Side-chain swaps in an antibody Fv designed against FliS

The target is the flagellar secretion chaperone FliS from Bacillales: MAINNPYRTYQKQAVTTAKPEELTFMLYQGMVKFIRLSKMSLQNKNIEEAHSYNLRVQDILSELMVTLKQGNTIADHLLPIYDYMKYRLIEANLHKKLDLLEEVEGYAVELSETWSAAMKVNKTNN

The starting Fv is: VH: EVQLVESGGGLVQPGGSLRLSCAASGYKFSFRFMHWVRQAPGKGLEWIGGIPMGPHHTIFSPKFKGRFTISADTSKNTAYLQMNSLRAEDTAVYYCARSEGLFRMLYWGQGTLVTVSS VL: DIQMTQSPSSLSASVGDRVTITCRASSSIFVFGLHWYQQKPGKAPKLLIYSDDKLASGVPSRFSGSRSGTDFTLTISSLQPEDFATYYCQQFTLARTFGQGTKVEIK

This is the structural model for those sequences.
């Protein structure tokens, strides 16, 4: 079982160079990556591997939710979405359902693209 | 073809209650957030809240928390809006909308009129 | 907290005109992005532009969207008779706040 929290590891590695919104973007990209790996593993009938990648995405979501509770106002609006994504990933592991992974992949991609676009505009405006 | 049908609108006295239904049909299984939006006569659109189609948290605009409750029955692809302690200012056409993905409200019903008359 | 202010509230224009509608977020809060909807009398809203500048399926290319910071713009390059409607912006965090609307009328 993965024992490192990707969010915490990511924060440590980025402490000198990344702003909080850039850390969030990198976590969204990590979710997309691990969901896609989970899908590939499931398609290849590597069930334990698929579950392991799925659990990594759940860990990212749990850390995003913990960070939200610590007072980021706009991020607090994301809590129900992260909670739902985690619920669907749990269902995907229980039922070995590729279509549930595809659903959550769609959410993660949408979050990643939306966040990236917003960061680009904020840099342009100072 | 995704179709959304609202029902349950009508005339109700102030202080009364009403439950609206939004039945969805004709879609491929994927992104399943349902939203309620209302529009008072001659006024703009006002988002009430939304729910994923499953046993989960409801997302509300702060204005409506407490008096209104959103729920869903996933076996029927139906979302509900329970409205309590209705006031004259709650008179509006109530739309349900289904998002494509998390954020865009792509599919809309035709609306159901709620009239709160004193 | 986040208010979206559309301008103008209404406008009169002729077929063939270039029409520009703006939407501004009232707060320094980070705005993910914005959708544009069209609504004709007695009809449900219809999605035109999503995520600032992406055209929804089936929407004519005369519609375009753009963003500069917290200022968002919907442009109709050559107004057609079917474009006379009310247009709403909607910012999308969780609140999904709509602007108050811009009515486009025949001059």
């Amino acid at each position: 079982m993965a024992i490192n929290n990707p969010y915490r590891t990511y924060q440590k590695q980025a402490v000198t160079t990344a702003k909080p919104e850039e850390l969030t973007f990198m976590l969204y990209q990590g979710m997309v990556k691990f969901i896609r790996l989970s899908k590939m593993s499931l398609q290849n009938k590597n069930i334990e591997e698929a579950h392991s990648y799925n659990l990594r995405v759940q860990d990212i979501l749990s850390e995003l939710m913990v960070t939200l509770k610590q007072g980021n106002t706009i991020a607090d609006h994301l809590l129900p979405i992260y909670d739902y994504m985690k619920y669907r990933l749990i269902e995907a592991n229980l039922h070995k359902k590729l279509d549930l992974l595809e659903e959550v992949e769609g959410y993660a991609v949408e979050l990643s693209e939306t966040w990236s676009a917003a960061m680009k505009v904020n840099k342009t405006n100072n | 073809e995704v179709q959304l049908v609202e029902s349950g609108g009508g005339l109700v006295q102030p202080g009364g209650s009403l439950r609206l239904s939004c039945a969805a049909s004709g879609y491929k299984f994927s992104f399943r957030f349902m939203h309620w939006v209302r529009q008072a006569p001659g006024k703009g659109l006002e988002w009430i809240g939304g729910i994923p189609m499953g046993p989960h948290h409801t997302i509300f605009s702060p204005k409506f928390k407490g008096r209104f409750t959103i729920s869903a029955d996933t076996s029927k692809n139906t979302a509900y809006l329970q409205m309590n302690s209705l006031r004259a200012e709650d008179t509006a056409v109530y739309y349900c909308a289904r998002s494509e993905g998390l954020f865009r409200m792509l599919y809309w019903g035709q609306g159901t009129l709620v009239t709160v008359s004193s | 907290d986040i208010q979206m202010t559309q301008s103008p509230s209404s406008l009169s224009a002729s077929v063939g005109d270039r029409v520009t509608i703006t939407c501004r977020a009232s707060s320094s809060i980070f705005v993910f992005g914005l959708h544009w909807y069209q609504q004709k009398p007695g009809k449900a809203p219809k999605l035109l532009i999503y995520s600032d500048d992406k055209l929804a399926s089936g929407v004519p290319s005369r519609f375009s969207g753009s963003r500069s910071g917290t200022d968002f713009t919907l442009t109709i390059s050559s107004l057609q008779p079917e474009d006379f409607a009310t247009y709403y912006c909607q910012q999308f965090t969780l609140a999904r706040t709509f602007g108050q609307g811009t009515k486009v009328e025949i001059k």

The site is largely helical. The heavy chain initially covers Pro80 to Tyr87 and Tyr107 to Leu111, while the light chain meets His77, Leu78 and Thr114 to Asn122. Binder residues carry H: or L: and are numbered sequentially along each chain; unprefixed residues belong to FliS. Every structure and effect on binding is a computational call, not a measurement. Each trial is compared with the template, the best design so far.

Trial 1. Swapping H:phenylalanine 33 to leucine and H:leucine 102 to asparagine gives far lower predicted affinity. In the template, H:Phe33 rests against Tyr84, and H:Leu102 sits among Ile81, Tyr107, Glu110 and Leu111. The variant cannot be placed reliably. A polar amide probably suits that mostly nonpolar patch poorly, though either swap could be responsible.

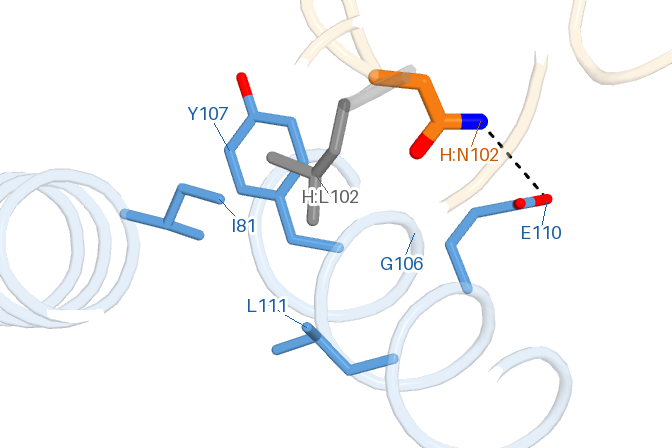
H:leucine 102 to asparagine near Ile81, Tyr107, Glu110 and Leu111, with the old side chain gray, the new one orange and target residues blue. In every panel, a dashed line is a polar contact in that particular model; a bond that most other predictions lack is treated as absent in the text.

Trial 2. Changing H:leucine 102 to glycine and L:leucine 94 to isoleucine yields a binder expected to grip much less firmly. Its position is uncertain. Glycine removes the side chain that fills the patch by Leu111, while isoleucine alters the branching of a residue that contacts His77, Leu78 and Ile81.

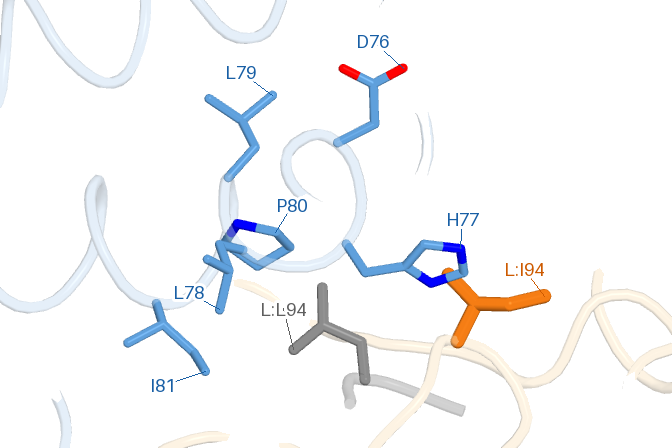
L:leucine 94 to isoleucine, overlaid on the template's pose near His77, Leu78 and Ile81.

Trial 3. Once H:leucine 102 to aspartate and L:alanine 95 to glycine are introduced, the Fv becomes a far weaker binder in the prediction. No dependable pose emerges. L:Ala95 only grazes His77, so the likelier culprit is a carboxylate placed among nonpolar groups and beside the negative Glu110.

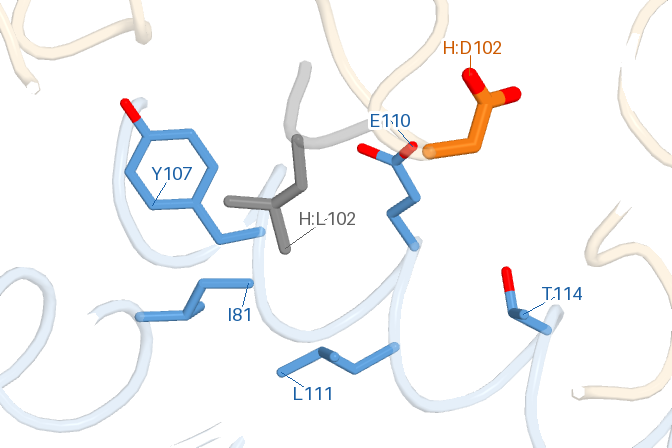
H:leucine 102 to aspartate, overlaid on the template's pose near Ile81, Glu110 and Leu111.

Trial 4. Swapping H:proline 52 to glutamate and L:alanine 95 to serine may render the binder less potent. The modelled complex is uncertain. H:Pro52 lies against Tyr84, where a charged group plausibly fits worse than a nonpolar ring, but the serine's share is unknown.

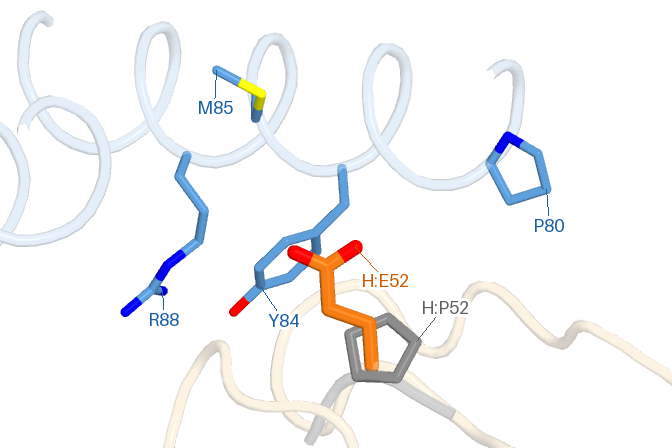
H:proline 52 to glutamate, overlaid on the template's pose near Pro80, Tyr84 and Arg88.

Trial 5. What H:leucine 102 to phenylalanine produces is weaker predicted binding. The variant has no trustworthy placement. Since this lone swap keeps the position hydrophobic, the patch between Ile81 and Leu111 appears to select for leucine's size and shape as well.

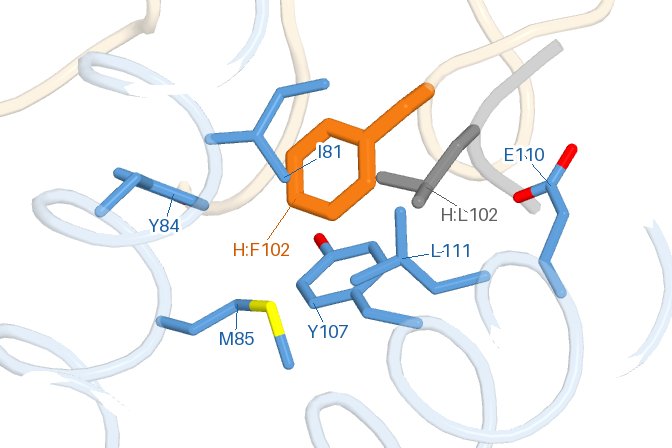
H:leucine 102 to phenylalanine near Ile81, Tyr107 and Leu111.

Trial 6. Changing H:arginine 32 to tyrosine likely makes the binder much looser, by prediction. No reliable pose results. The arginine only brushes Tyr84 and Tyr107, so its contacts do not explain the loss. The original design remains the template.

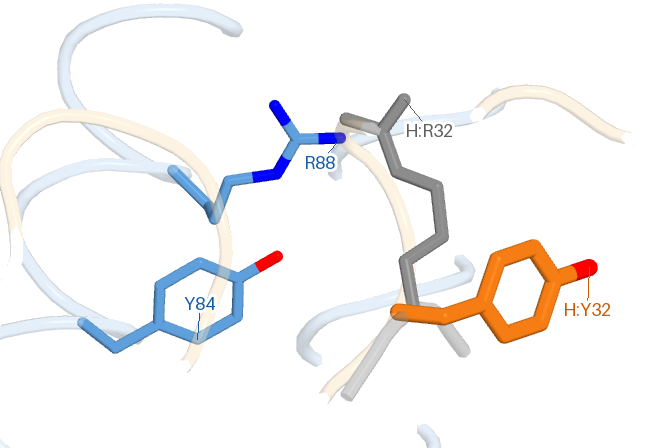
H:arginine 32 to tyrosine near Tyr84 and Arg88.

Trial 7. The variant with L:phenylalanine 32 to leucine and L:leucine 94 to serine has far higher predicted affinity. L:Leu32 keeps Thr114 and Trp115 but releases Leu78, and L:Ser94 merely skims Ile74 and His77 where leucine packed closely. L:Phe30 gains Met119, while hydrogen bonds from H:His57 to Asp83 and from the H:Phe103 backbone to Glu110 disappear. Smaller side chains may let the light chain settle better, although the contacts alone do not explain the gain. Both swaps enter the template.

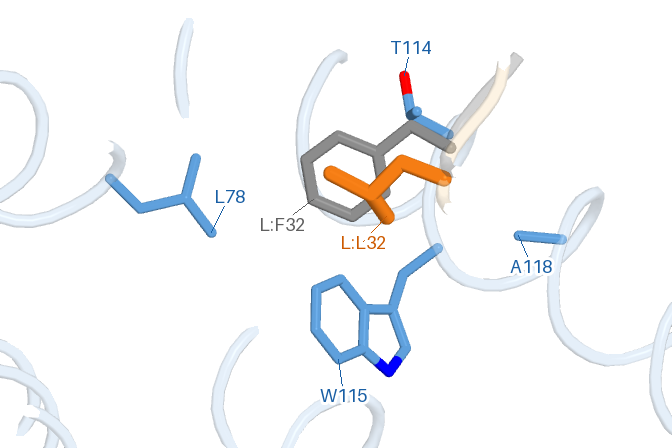
L:phenylalanine 32 to leucine near Leu78, Thr114 and Trp115.

Trial 8. Swapping H:proline 55 to leucine and L:leucine 32 to phenylalanine yields a binder modelled to hold FliS far less firmly. Its placement is unresolved. H:Pro55 has only a glancing contact with Tyr87. The restored ring may crowd Thr114 and Trp115, but the two effects cannot be separated.

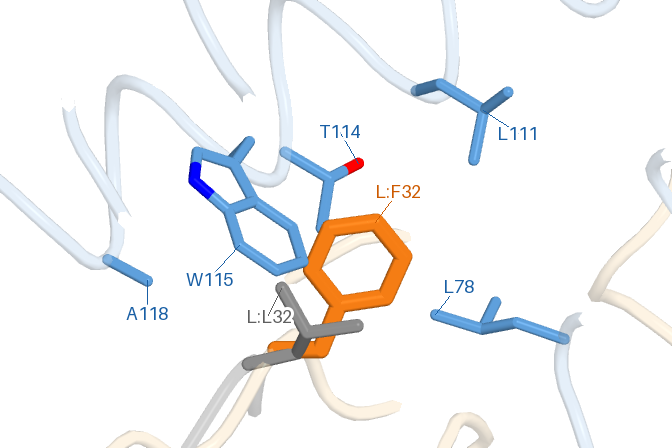
L:leucine 32 to phenylalanine near Leu78, Thr114 and Trp115.

Trial 9. With H:proline 55 to asparagine and H:histidine 57 to arginine, the Fv becomes a tighter predicted binder. H:Asn55 trades a light touch on Tyr87 for light touches on Asp83 and Tyr84. Whereas H:His57 makes no lasting contact, H:Arg57 lies along Leu79 and Pro80, so its longer reach may help. Both swaps are carried forward.

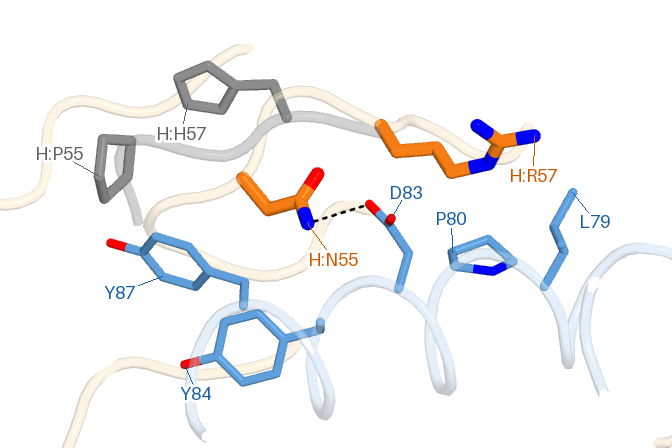
H:histidine 57 to arginine and H:proline 55 to asparagine near Leu79, Pro80, Asp83 and Tyr84.

Trial 10. Changing H:phenylalanine 33 to glutamine and H:glycine 101 to tyrosine is expected to render the binder far less potent. The variant cannot be positioned with confidence. Glutamine removes a ring that contacts Tyr84 and Tyr107, while tyrosine adds bulk near Glu110, where glycine may be needed for space or loop shape.

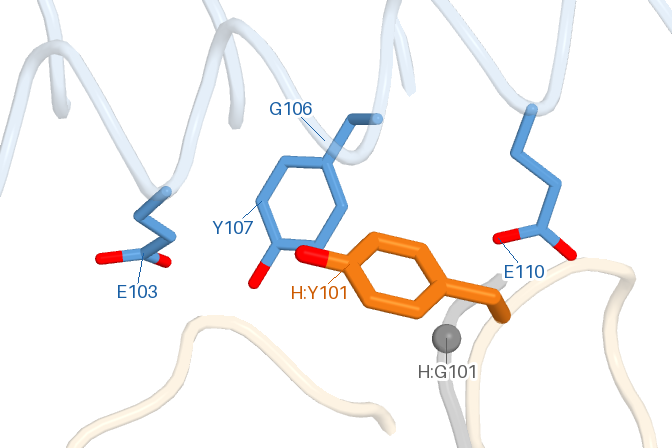
H:glycine 101 to tyrosine, overlaid on the template's pose near Tyr107 and Glu110.

Trial 11. What H:proline 52 to phenylalanine produces is tighter computed binding. Proline contacts Tyr84, but the larger ring also reaches Pro80, Ile81 and Tyr107, apparently filling a hydrophobic groove. The pose shifts: H:Phe31 gains contact with Tyr84 and a backbone hydrogen bond to Tyr107, and H:Arg32 forms a salt bridge with Glu110. In exchange, H:Phe33 leaves Tyr84, H:Ile59 leaves Pro80, and H:Leu102 loses its backbone bond to Glu110. This variant becomes the template.

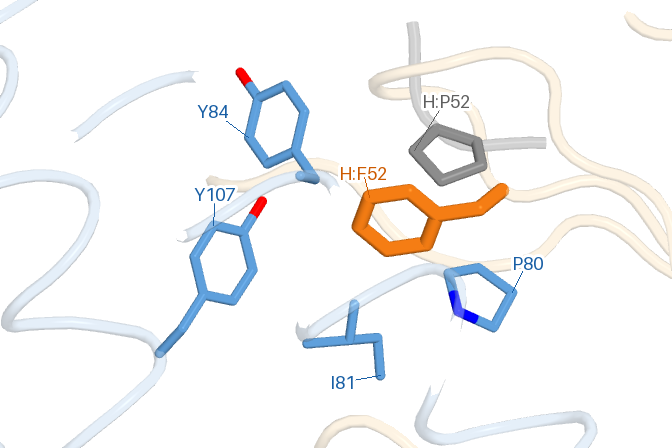
H:proline 52 to phenylalanine among Pro80, Ile81, Tyr84 and Tyr107.

Trial 12. Swapping H:phenylalanine 31 to arginine and H:phenylalanine 103 to tyrosine makes the binder far looser in the prediction. H:Arg31 hydrogen-bonds to Tyr84 and pairs with Glu103, but approaches the like-charged Arg88 and loses the backbone bond to Tyr107. H:Tyr103 keeps Thr114 while losing His77 and Leu78, and the H:Arg32 salt bridge breaks. The new polar contacts seem not to repay these costs.

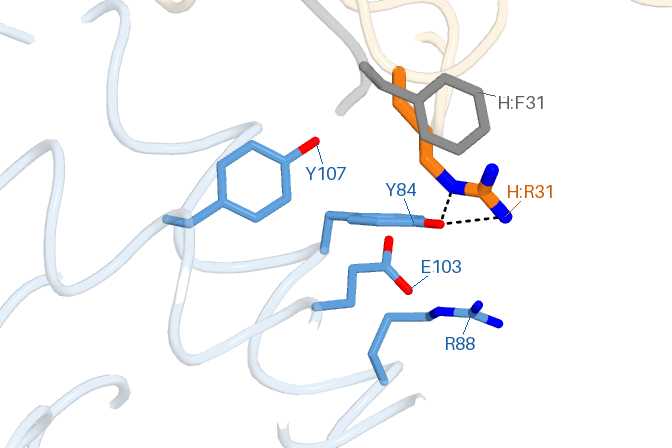
H:phenylalanine 31 to arginine near Tyr84, Arg88, Glu103 and Tyr107.

Trial 13. The L:arginine 96 to isoleucine variant has lower predicted affinity. Arginine lies against His77 and hydrogen-bonds to it, whereas the shorter, nonpolar isoleucine only grazes Thr73. H:Phe31 gains nonpolar contacts but loses its backbone bond, and H:Phe52 leaves Tyr107. The link to His77 may steady the whole interface.

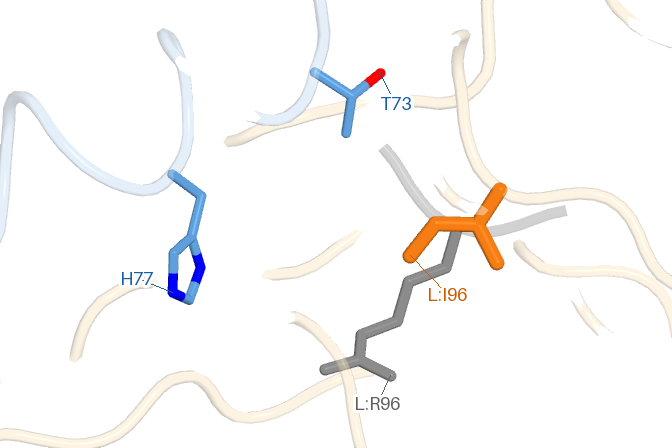
L:arginine 96 to isoleucine near Thr73 and His77.

Trial 14. Changing H:phenylalanine 33 to glutamine and H:glycine 54 to alanine yields a binder predicted to grip less firmly. H:Gln33 exchanges the ring's contacts with His77, Pro80 and Ile81 for a hydrogen bond to Tyr107, and H:Ala54 presses more closely on Tyr84. The pose moves and the H:Arg32 salt bridge is lost. Either the missing ring or the added methyl could drive this.

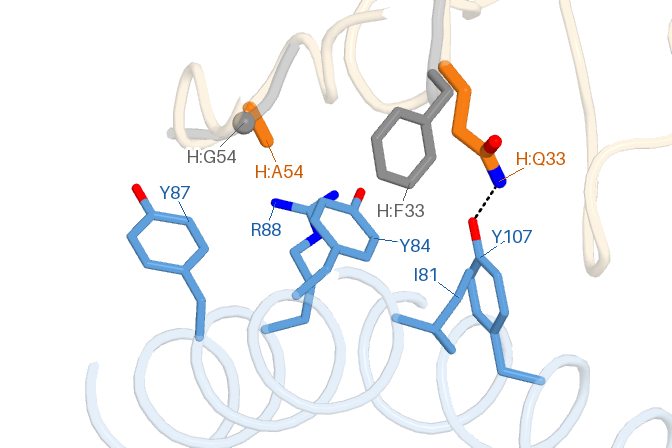
H:phenylalanine 33 to glutamine and H:glycine 54 to alanine near Ile81, Tyr84 and Tyr107, with the template laid onto the new pose.

Trial 15. Once H:histidine 35 to serine and H:phenylalanine 52 to methionine are introduced, the Fv becomes a much weaker computed binder. H:Ser35 forfeits a faint contact with His77. H:Met52 retains Ile81 and Tyr84 but not Pro80 or Tyr107, suggesting that a flexible chain fills the groove less well than a ring. H:Asn55 gains a hydrogen bond to Asp83, but the H:Arg32 salt bridge disappears.

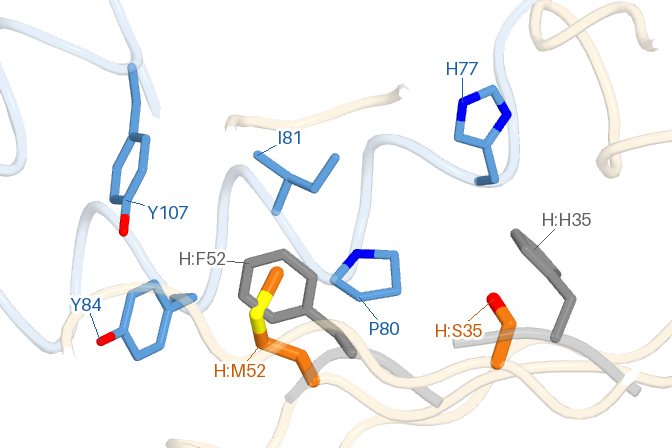
H:phenylalanine 52 to methionine and H:histidine 35 to serine near His77, Pro80, Ile81, Tyr84 and Tyr107.

The best design comes from trial 11 and is predicted, with a confident interface, to bind far better than the start. It carries H:Phe52, H:Asn55, H:Arg57, L:Leu32 and L:Ser94: VH: EVQLVESGGGLVQPGGSLRLSCAASGYKFSFRFMHWVRQAPGKGLEWIGGIFMGNHRTIFSPKFKGRFTISADTSKNTAYLQMNSLRAEDTAVYYCARSEGLFRMLYWGQGTLVTVSS VL: DIQMTQSPSSLSASVGDRVTITCRASSSIFVLGLHWYQQKPGKAPKLLIYSDDKLASGVPSRFSGSRSGTDFTLTISSLQPEDFATYYCQQFTSARTFGQGTKVEIK

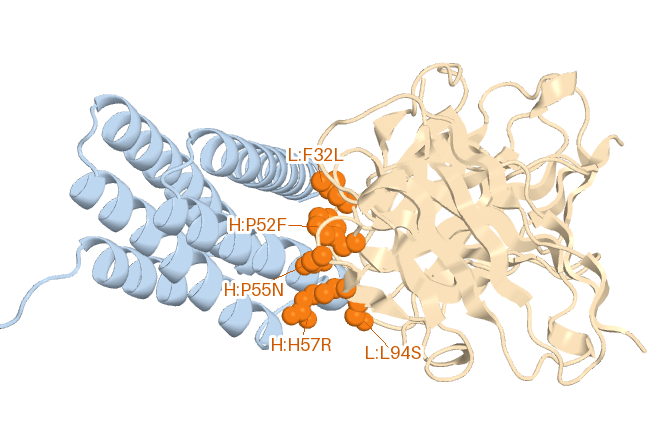
The final complex, with FliS pale blue, the Fv pale orange and side chains that differ from the start as orange spheres.

Against FliS, the predictions favor a hydrophobic core bordered by well-placed polar groups. The core has an aromatic ring at H:52 among Pro80, Ile81, Tyr84 and Tyr107, and leucine at H:102 beside Leu111, supported by H:Phe31, H:Phe33 and H:Phe103. Around it, H:Arg32 pairs with Glu110, H:Arg57 pairs with Asp83, H:Asn55 hydrogen-bonds to the Pro80 backbone, and L:Arg96 holds His77. The smaller L:Leu32 and L:Ser94 are favored as a pair.

Single swaps argue against a ring at H:102 and against replacing H:Arg32 with tyrosine or L:Arg96 with isoleucine. Paired swaps suggest, less firmly, avoiding polar or charged groups in the core, glycine at H:102, bulk at H:101 and positive charge near Arg88.